Designing a minibinder against a PE domain-containing protein from Cellulomonadaceae

Target sequence, which may be one domain of the protein: MTQVRVELDALRRAASEHQAIADSYAAVESQRLAADLPRGSLGKLPQADEVQAAFDARYQGLGEALAALQEIYRNIGDGLVATADGYATGDDSVSALLTQLQARL

Starting binder sequence: ESIKEIIKKLKEIIKNVDNAQEKNDDSIEDIEEQGGGLDEEIVKKLIKISKKAGDIVKDLKKLVEKIEKILKQ

All structures and outcomes here are computed, and none has been confirmed by experiment.

1. Is binding impaired by tryptophan in place of the binder's Ile49, which lies in the second helix against the target's Ala65, Ala68 and Leu69? Not at all; it's predicted to be enhanced, and this candidate becomes the running best. Trp49 keeps those partners and also reaches the target's Glu64, probably because small alanines leave room for a broad ring. Elsewhere, the binder's Ser27 gains a hydrogen bond to the target's Tyr73, and its Lys52 forms a salt bridge with Glu64.

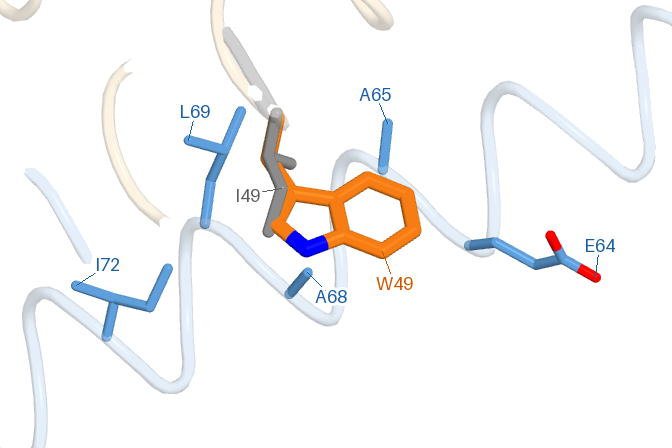
Tryptophan (orange) in place of Ile49 (gray), with the target's Glu64, Ala65, Ala68, Leu69 and Ile72 in blue. Each close-up shows one of several predicted models, with close polar atoms joined by dashes; the discussion ignores those that don't recur across predictions.

2. Would arginine in place of Gln21, a first-helix residue that hydrogen-bonds to the target's Tyr25, make the binder better? Probably not; it looks worse, so Gln21 stays. Arg21 only grazes Tyr25, suggesting that the longer, charged side chain cannot reproduce the amide's bond. The binder's Ser27 also switches from the target's Tyr73 to His18, and its Asp30 comes near the like-charged Glu17 of the target.

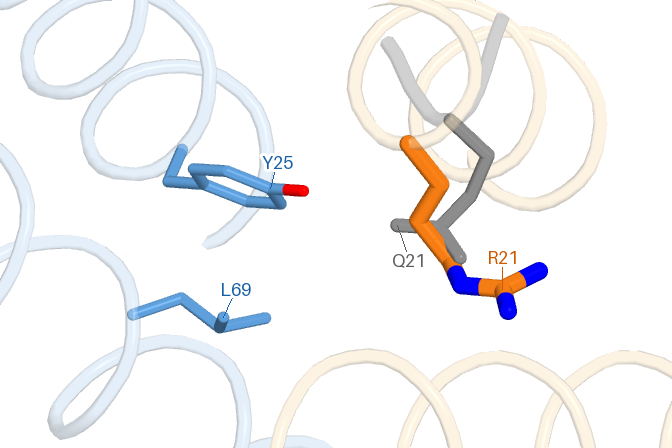
Arginine in place of Gln21, with the target's Tyr25 and Leu69.

3. The binder's Leu38, in the loop, has no lasting contact with the target, while its Leu63, in the second helix, rests on the target's Ala54 and Phe55. What happens to binding with alanine in place of Leu38 and methionine in place of Leu63? It likely goes down sharply, and both replacements are dropped. The complex can no longer be modelled reliably, so there are no new contacts to read, and neither replacement can be singled out.

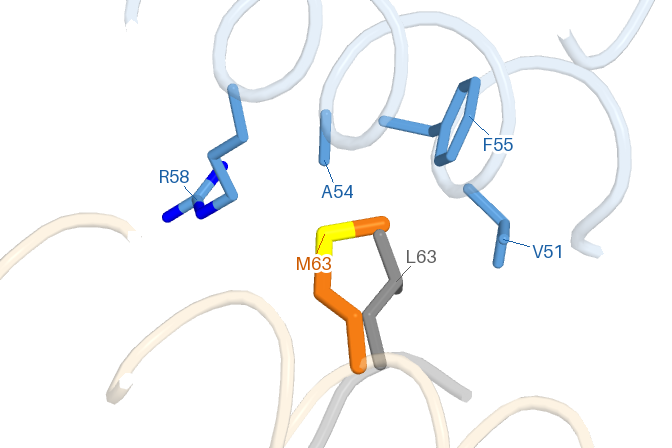
Methionine in place of Leu63, with the target's Val51, Ala54, Phe55 and Arg58.

4. In the binder's first helix, Leu10 meets the target's Phe55, and Ile13 lies along its Gln31 and Arg32. Is binding impaired by asparagine in place of Leu10 together with glutamine in place of Ile13? Yes, it's predicted to be impaired, and the running best stands. Asn10 still touches Phe55 and adds a hydrogen bond to the backbone of the target's Ala35, while Gln13 keeps only Arg32. Partly burying polar amides may cost more than the new bond repays, though their separate effects are unknown.

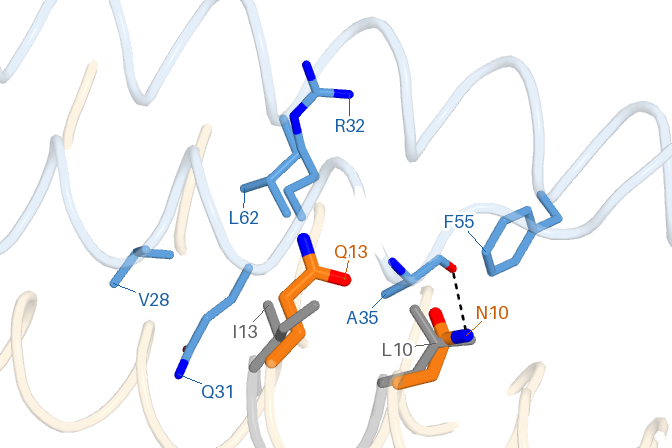
Asparagine in place of Leu10 and glutamine in place of Ile13, with the target's Val28, Gln31, Arg32, Ala35, Phe55 and Leu62.

5. Would methionine in place of Leu46, which sits in the second helix against the target's Ile72 and Tyr73, make the binder better? Probably not; it looks far worse, and Leu46 is retained. No dependable arrangement of the two proteins emerges, so contacts cannot explain the result. Both residues are hydrophobic, which hints that this site depends on leucine's branched, less flexible shape.

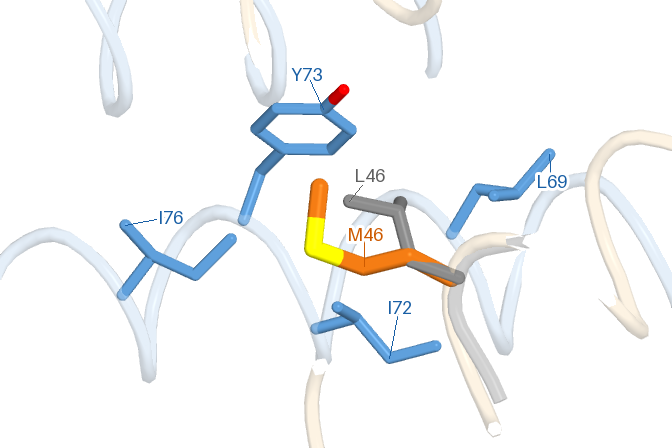
Methionine in place of Leu46, with the target's Leu69, Ile72, Tyr73 and Ile76.

6. What happens to binding with valine in place of the binder's Ile13, the neighbor of the target's Gln31 and Arg32? It likely goes up a great deal, making this candidate the running best. Val13 keeps the same partners. The binder's Val17 now reaches the target's Leu62, while its Leu63 leaves Phe55. A shorter side chain that is still nonpolar may let the first helix settle more comfortably, although such modest contact changes hardly account for so large a gain.

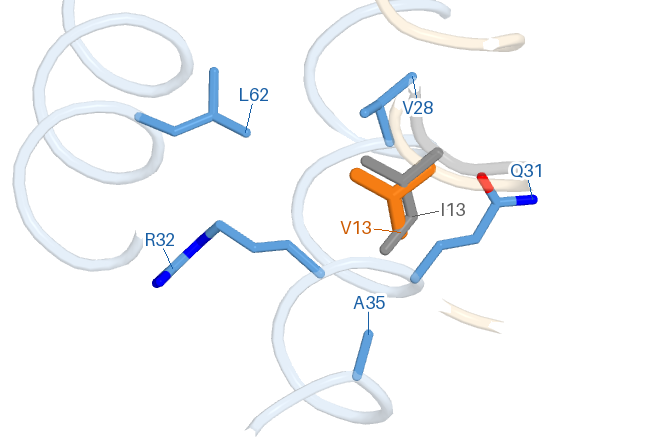
Valine in place of Ile13, with the target's Val28, Gln31, Arg32, Ala35 and Leu62.

7. Is binding impaired by leucine in place of Ile56, which faces the target's Arg58, Gly61 and Leu62 from the binder's second helix? No, it's predicted to be preserved, but with no gain the running best keeps Ile56. Leu56 touches the same residues, so this patch seems indifferent to where the side chain branches.

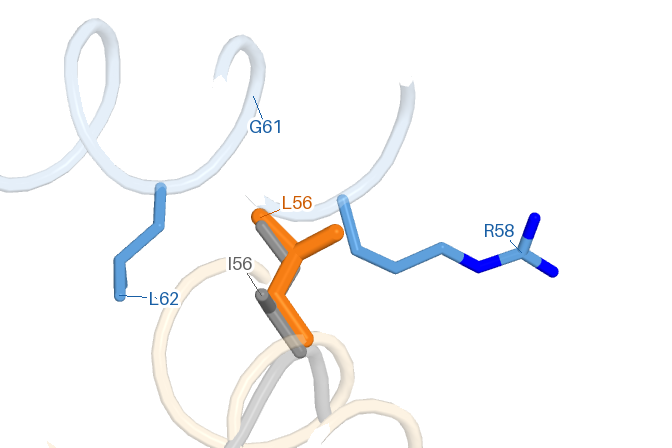
Leucine in place of Ile56, with the target's Arg58, Gly61 and Leu62.

8. Would histidine in place of Ser50, a second-helix residue that only brushes the target's Leu69, make the binder better? Probably not; it looks much worse and is discarded. His50 does press against Leu69, and the binder picks up contacts with the target's Ala34, Ala35 and Arg58. However, the binder's Val17 loses Leu62, and its Ser27 loses the bond to Tyr73. A bulky, polar ring may be too much for this space, shifting the surrounding fit.

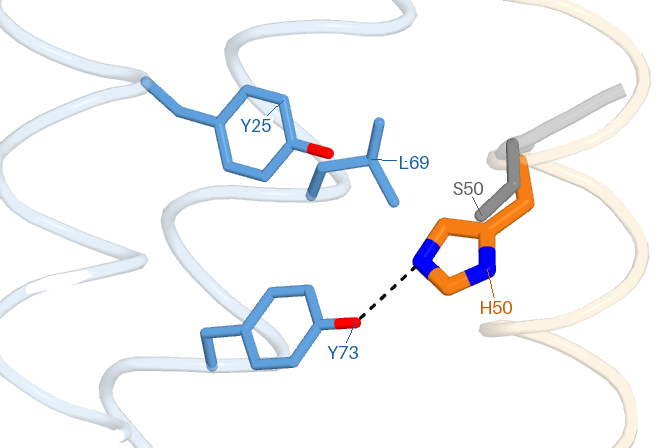
Histidine in place of Ser50, with the target's Tyr25, Leu69 and Tyr73.

9. What happens to binding with arginine in place of the binder's Leu63, which now rests on the target's Ala54? It likely drops steeply, so Leu63 stays. The binder is modelled in a different position, with Arg63 against the target's Gly61 and Leu62. A long, charged side chain probably suits the original nonpolar spot poorly. The earlier candidate with methionine here was nonpolar and also fared badly, so leucine's shape may matter too, though that candidate carried a second replacement.

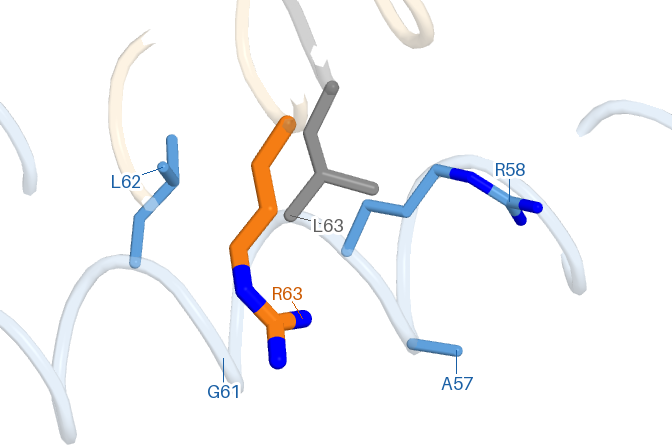
Arginine in place of Leu63, with the previous binder laid onto the new pose and the target's Ala57, Arg58, Gly61 and Leu62 drawn.

10. Is binding impaired by methionine in place of Ile3, which touches Leu42 in a target loop from the start of the binder's first helix? Yes, it's predicted to be severely impaired, and the replacement is rejected. Met3 lies against the target's Leu37 and Ser41 instead. A long, flexible side chain may fit this loop poorly, but the change of partners does not by itself explain the size of the loss.

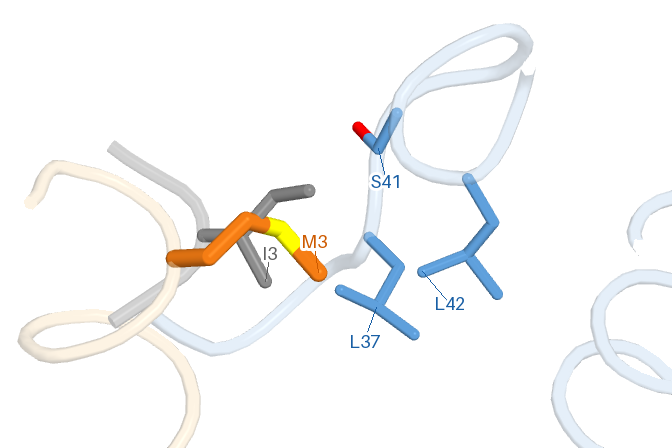
Methionine in place of Ile3, with the target's Leu37, Ser41 and Leu42.

11. Would valine in place of Trp49, whose ring covers the target's Glu64, Ala65, Ala68 and Leu69, make the binder better? Probably not; it looks far worse, and tryptophan remains. Val49 keeps the alanines and Leu69 and touches the target's Ile72, but gives up Glu64. The binder's Val17 also loses Leu62, and its Ser27 moves from Tyr73 to His18. Since tryptophan has now outdone both isoleucine and valine, this patch appears to reward broad coverage.

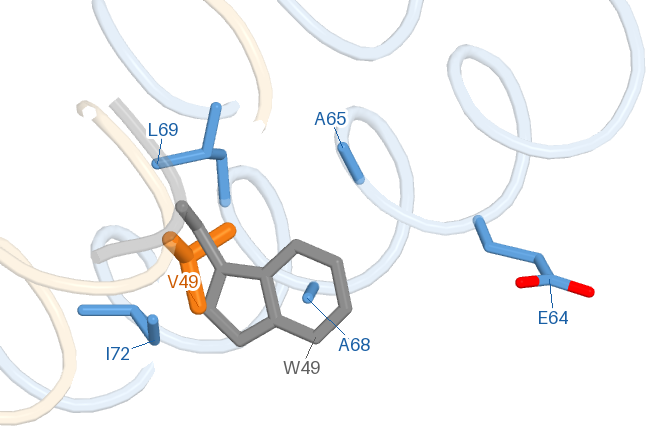
Valine in place of Trp49, with the target's Glu64, Ala65, Ala68, Leu69 and Ile72.

12. What happens to binding with threonine in place of the binder's Ile56, beside the target's Arg58, Gly61 and Leu62? It likely stays put, and so does the running best. Thr56 holds on to Arg58 and Leu62, while the binder's Lys52 takes over the contact with Gly61. With leucine also tolerated, this position seems forgiving of both a new shape and some polarity.

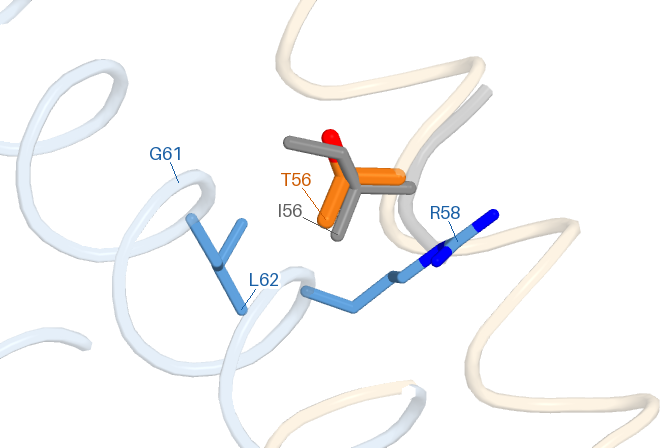
Threonine in place of Ile56, with the target's Arg58, Gly61 and Leu62.

13. Is binding impaired by valine in place of Ala53, a second-helix residue just within reach of the target's Leu62, Ala65 and Leu69? No, it's expected to be preserved, without a gain that would carry it forward. Val53 makes firmer contact with Ala65, while the binder's Val17 trades the target's Leu62 for Val28. There seems to be room for more than alanine, though valine may fill too little of it to matter.

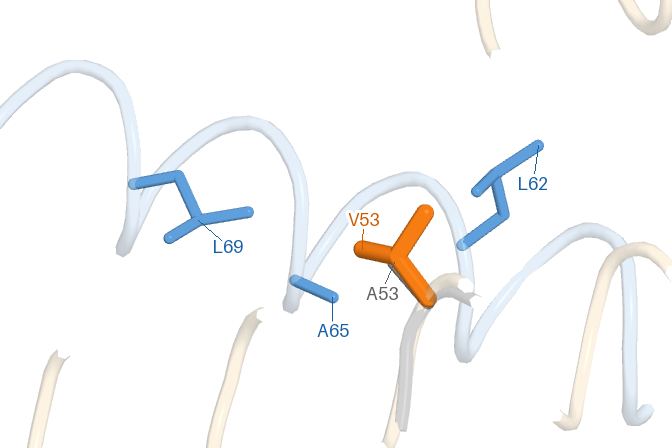
Valine in place of Ala53, with the target's Leu62, Ala65 and Leu69.

14. Near the end of the binder's second helix, Ile67 touches the target's Leu42 and Val51, and Ile70 touches its Leu45. Would phenylalanine in place of Ile67 and threonine in place of Ile70 make the binder better? Probably not; it looks much worse, and both isoleucines stay. Phe67 keeps Leu42 but exchanges Val51 for Leu45, which Thr70 scarcely reaches. The ring may fit awkwardly, or the smaller, polar threonine may cover this hydrophobic loop too thinly; the candidate cannot tell these apart.

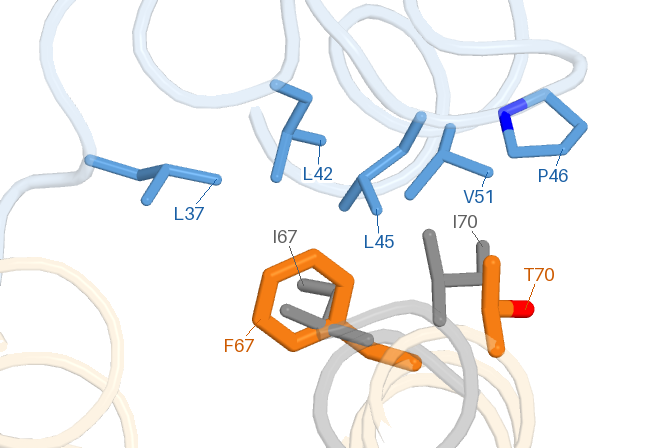
Phenylalanine in place of Ile67 and threonine in place of Ile70, with the target's Leu37, Leu42, Leu45, Pro46 and Val51.

15. What happens to binding with methionine in place of the binder's loop residue Leu38, which now lightly brushes the target's Ile76 and Arg104? It likely holds level, and the running best is unchanged. Met38 settles against Ile76, but a closer contact made from a potentially mobile loop apparently adds little.

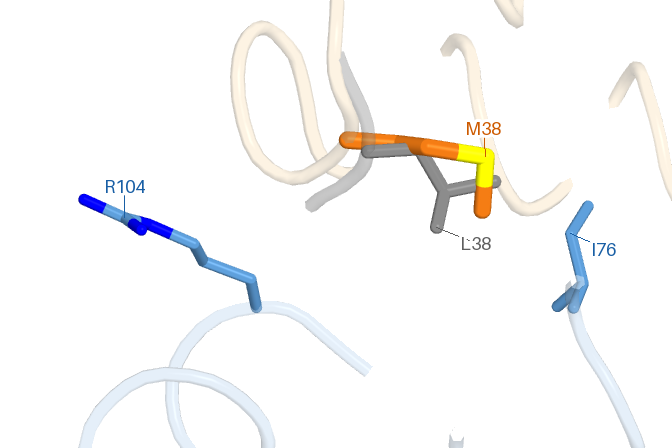
Methionine in place of Leu38, with the target's Ile76 and Arg104.

16. The binder's Asn24, in the first helix, nestles against and hydrogen-bonds to the target's Tyr25 and Tyr73, while its Ala53 only skims Leu62, Ala65 and Leu69. Is binding impaired by arginine in place of Asn24 together with isoleucine in place of Ala53? Not at all; it's predicted to be enhanced, and both replacements enter the running best. Ile53 sits snugly among the target's Leu62, Ala65, Leu66 and Leu69. Arg24 makes only glancing contact with Tyr73, and the binder's Ser27 also loses its bond to that tyrosine. Filling the hydrophobic hollow more fully than valine could may outweigh the lost bonds, but neither replacement is tried alone, so the credit is shared.

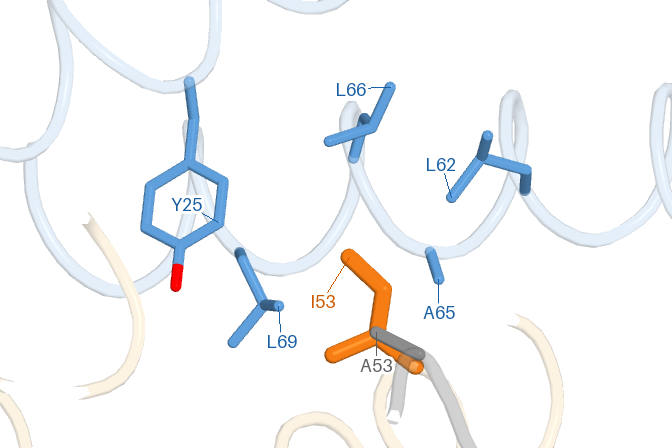
Isoleucine in place of Ala53, with the target's Tyr25, Leu62, Ala65, Leu66 and Leu69.

17. The binder's Ile3 now touches the target's Ser41 and Leu42, while its Asp55, in the second helix, has no consistent partner on the target. Would proline in place of Ile3 and glutamine in place of Asp55 make the binder better? Probably not; it looks unchanged, and neither is adopted. Pro3 keeps only Ser41, and Gln55 still makes no lasting contact. Proline is often tolerated in a helix's first turn. Losing Leu42 does little apparent harm in this pair, so methionine's earlier trouble may lie in its length.

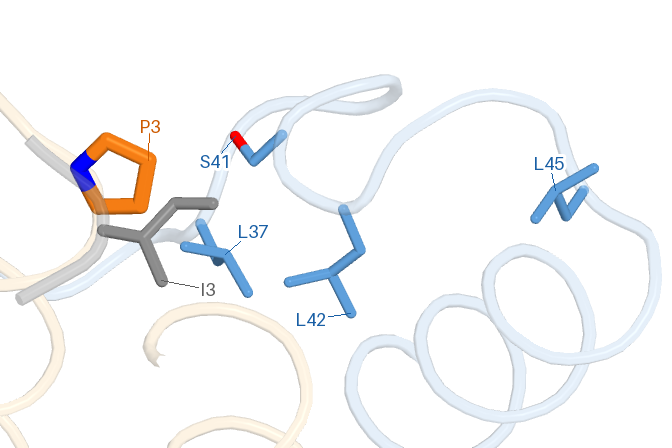
Proline in place of Ile3, with the target's Leu37, Ser41, Leu42 and Leu45.

The best design overall is candidate 16, which carries Val13, Arg24, Trp49 and Ile53. Its interface is modelled with confidence, and it is predicted to bind far better than the starting binder.

Final binder sequence: ESIKEIIKKLKEVIKNVDNAQEKRDDSIEDIEEQGGGLDEEIVKKLIKWSKKIGDIVKDLKKLVEKIEKILKQ

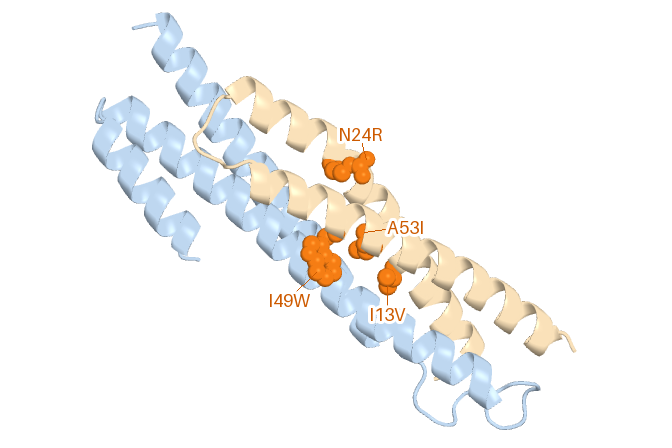
The whole final complex, with the target in pale blue, the binder in pale orange and the side chains that differ from the start as orange spheres.

The predictions favor a binder whose second helix lays well-fitted hydrophobic side chains along the target. That means leucine at binder position 46 against the target's Ile72 and Tyr73, a broad tryptophan at 49 over Ala65, Ala68 and Leu69, and leucine at 63 on Ala54. Isoleucine at 53, among the target's Leu62, Leu66 and Leu69, is favored in company with the binder's Arg24. The isoleucines at 67 and 70 are best kept against the target's Val51, Leu45 and Pro46. The binder's Asp59 also forms a salt bridge with the target's Arg58, though its value is untested.

On the binder's first helix, the predictions favor a compact valine at 13 beside the target's Gln31, glutamine at 21 to bond with Tyr25, and probably leucine at 10 against Phe55. There is more freedom at binder position 56, which accepts leucine or threonine, and at 38, which accepts methionine.

The predictions argue against methionine at binder positions 3 or 46, arginine at 21 or 63, valine at 49, histidine at 50, and polar amides at 10 and 13 together. Added contacts alone do not ensure better predicted binding, and the shape of a side chain appears to matter as much as its hydrophobicity.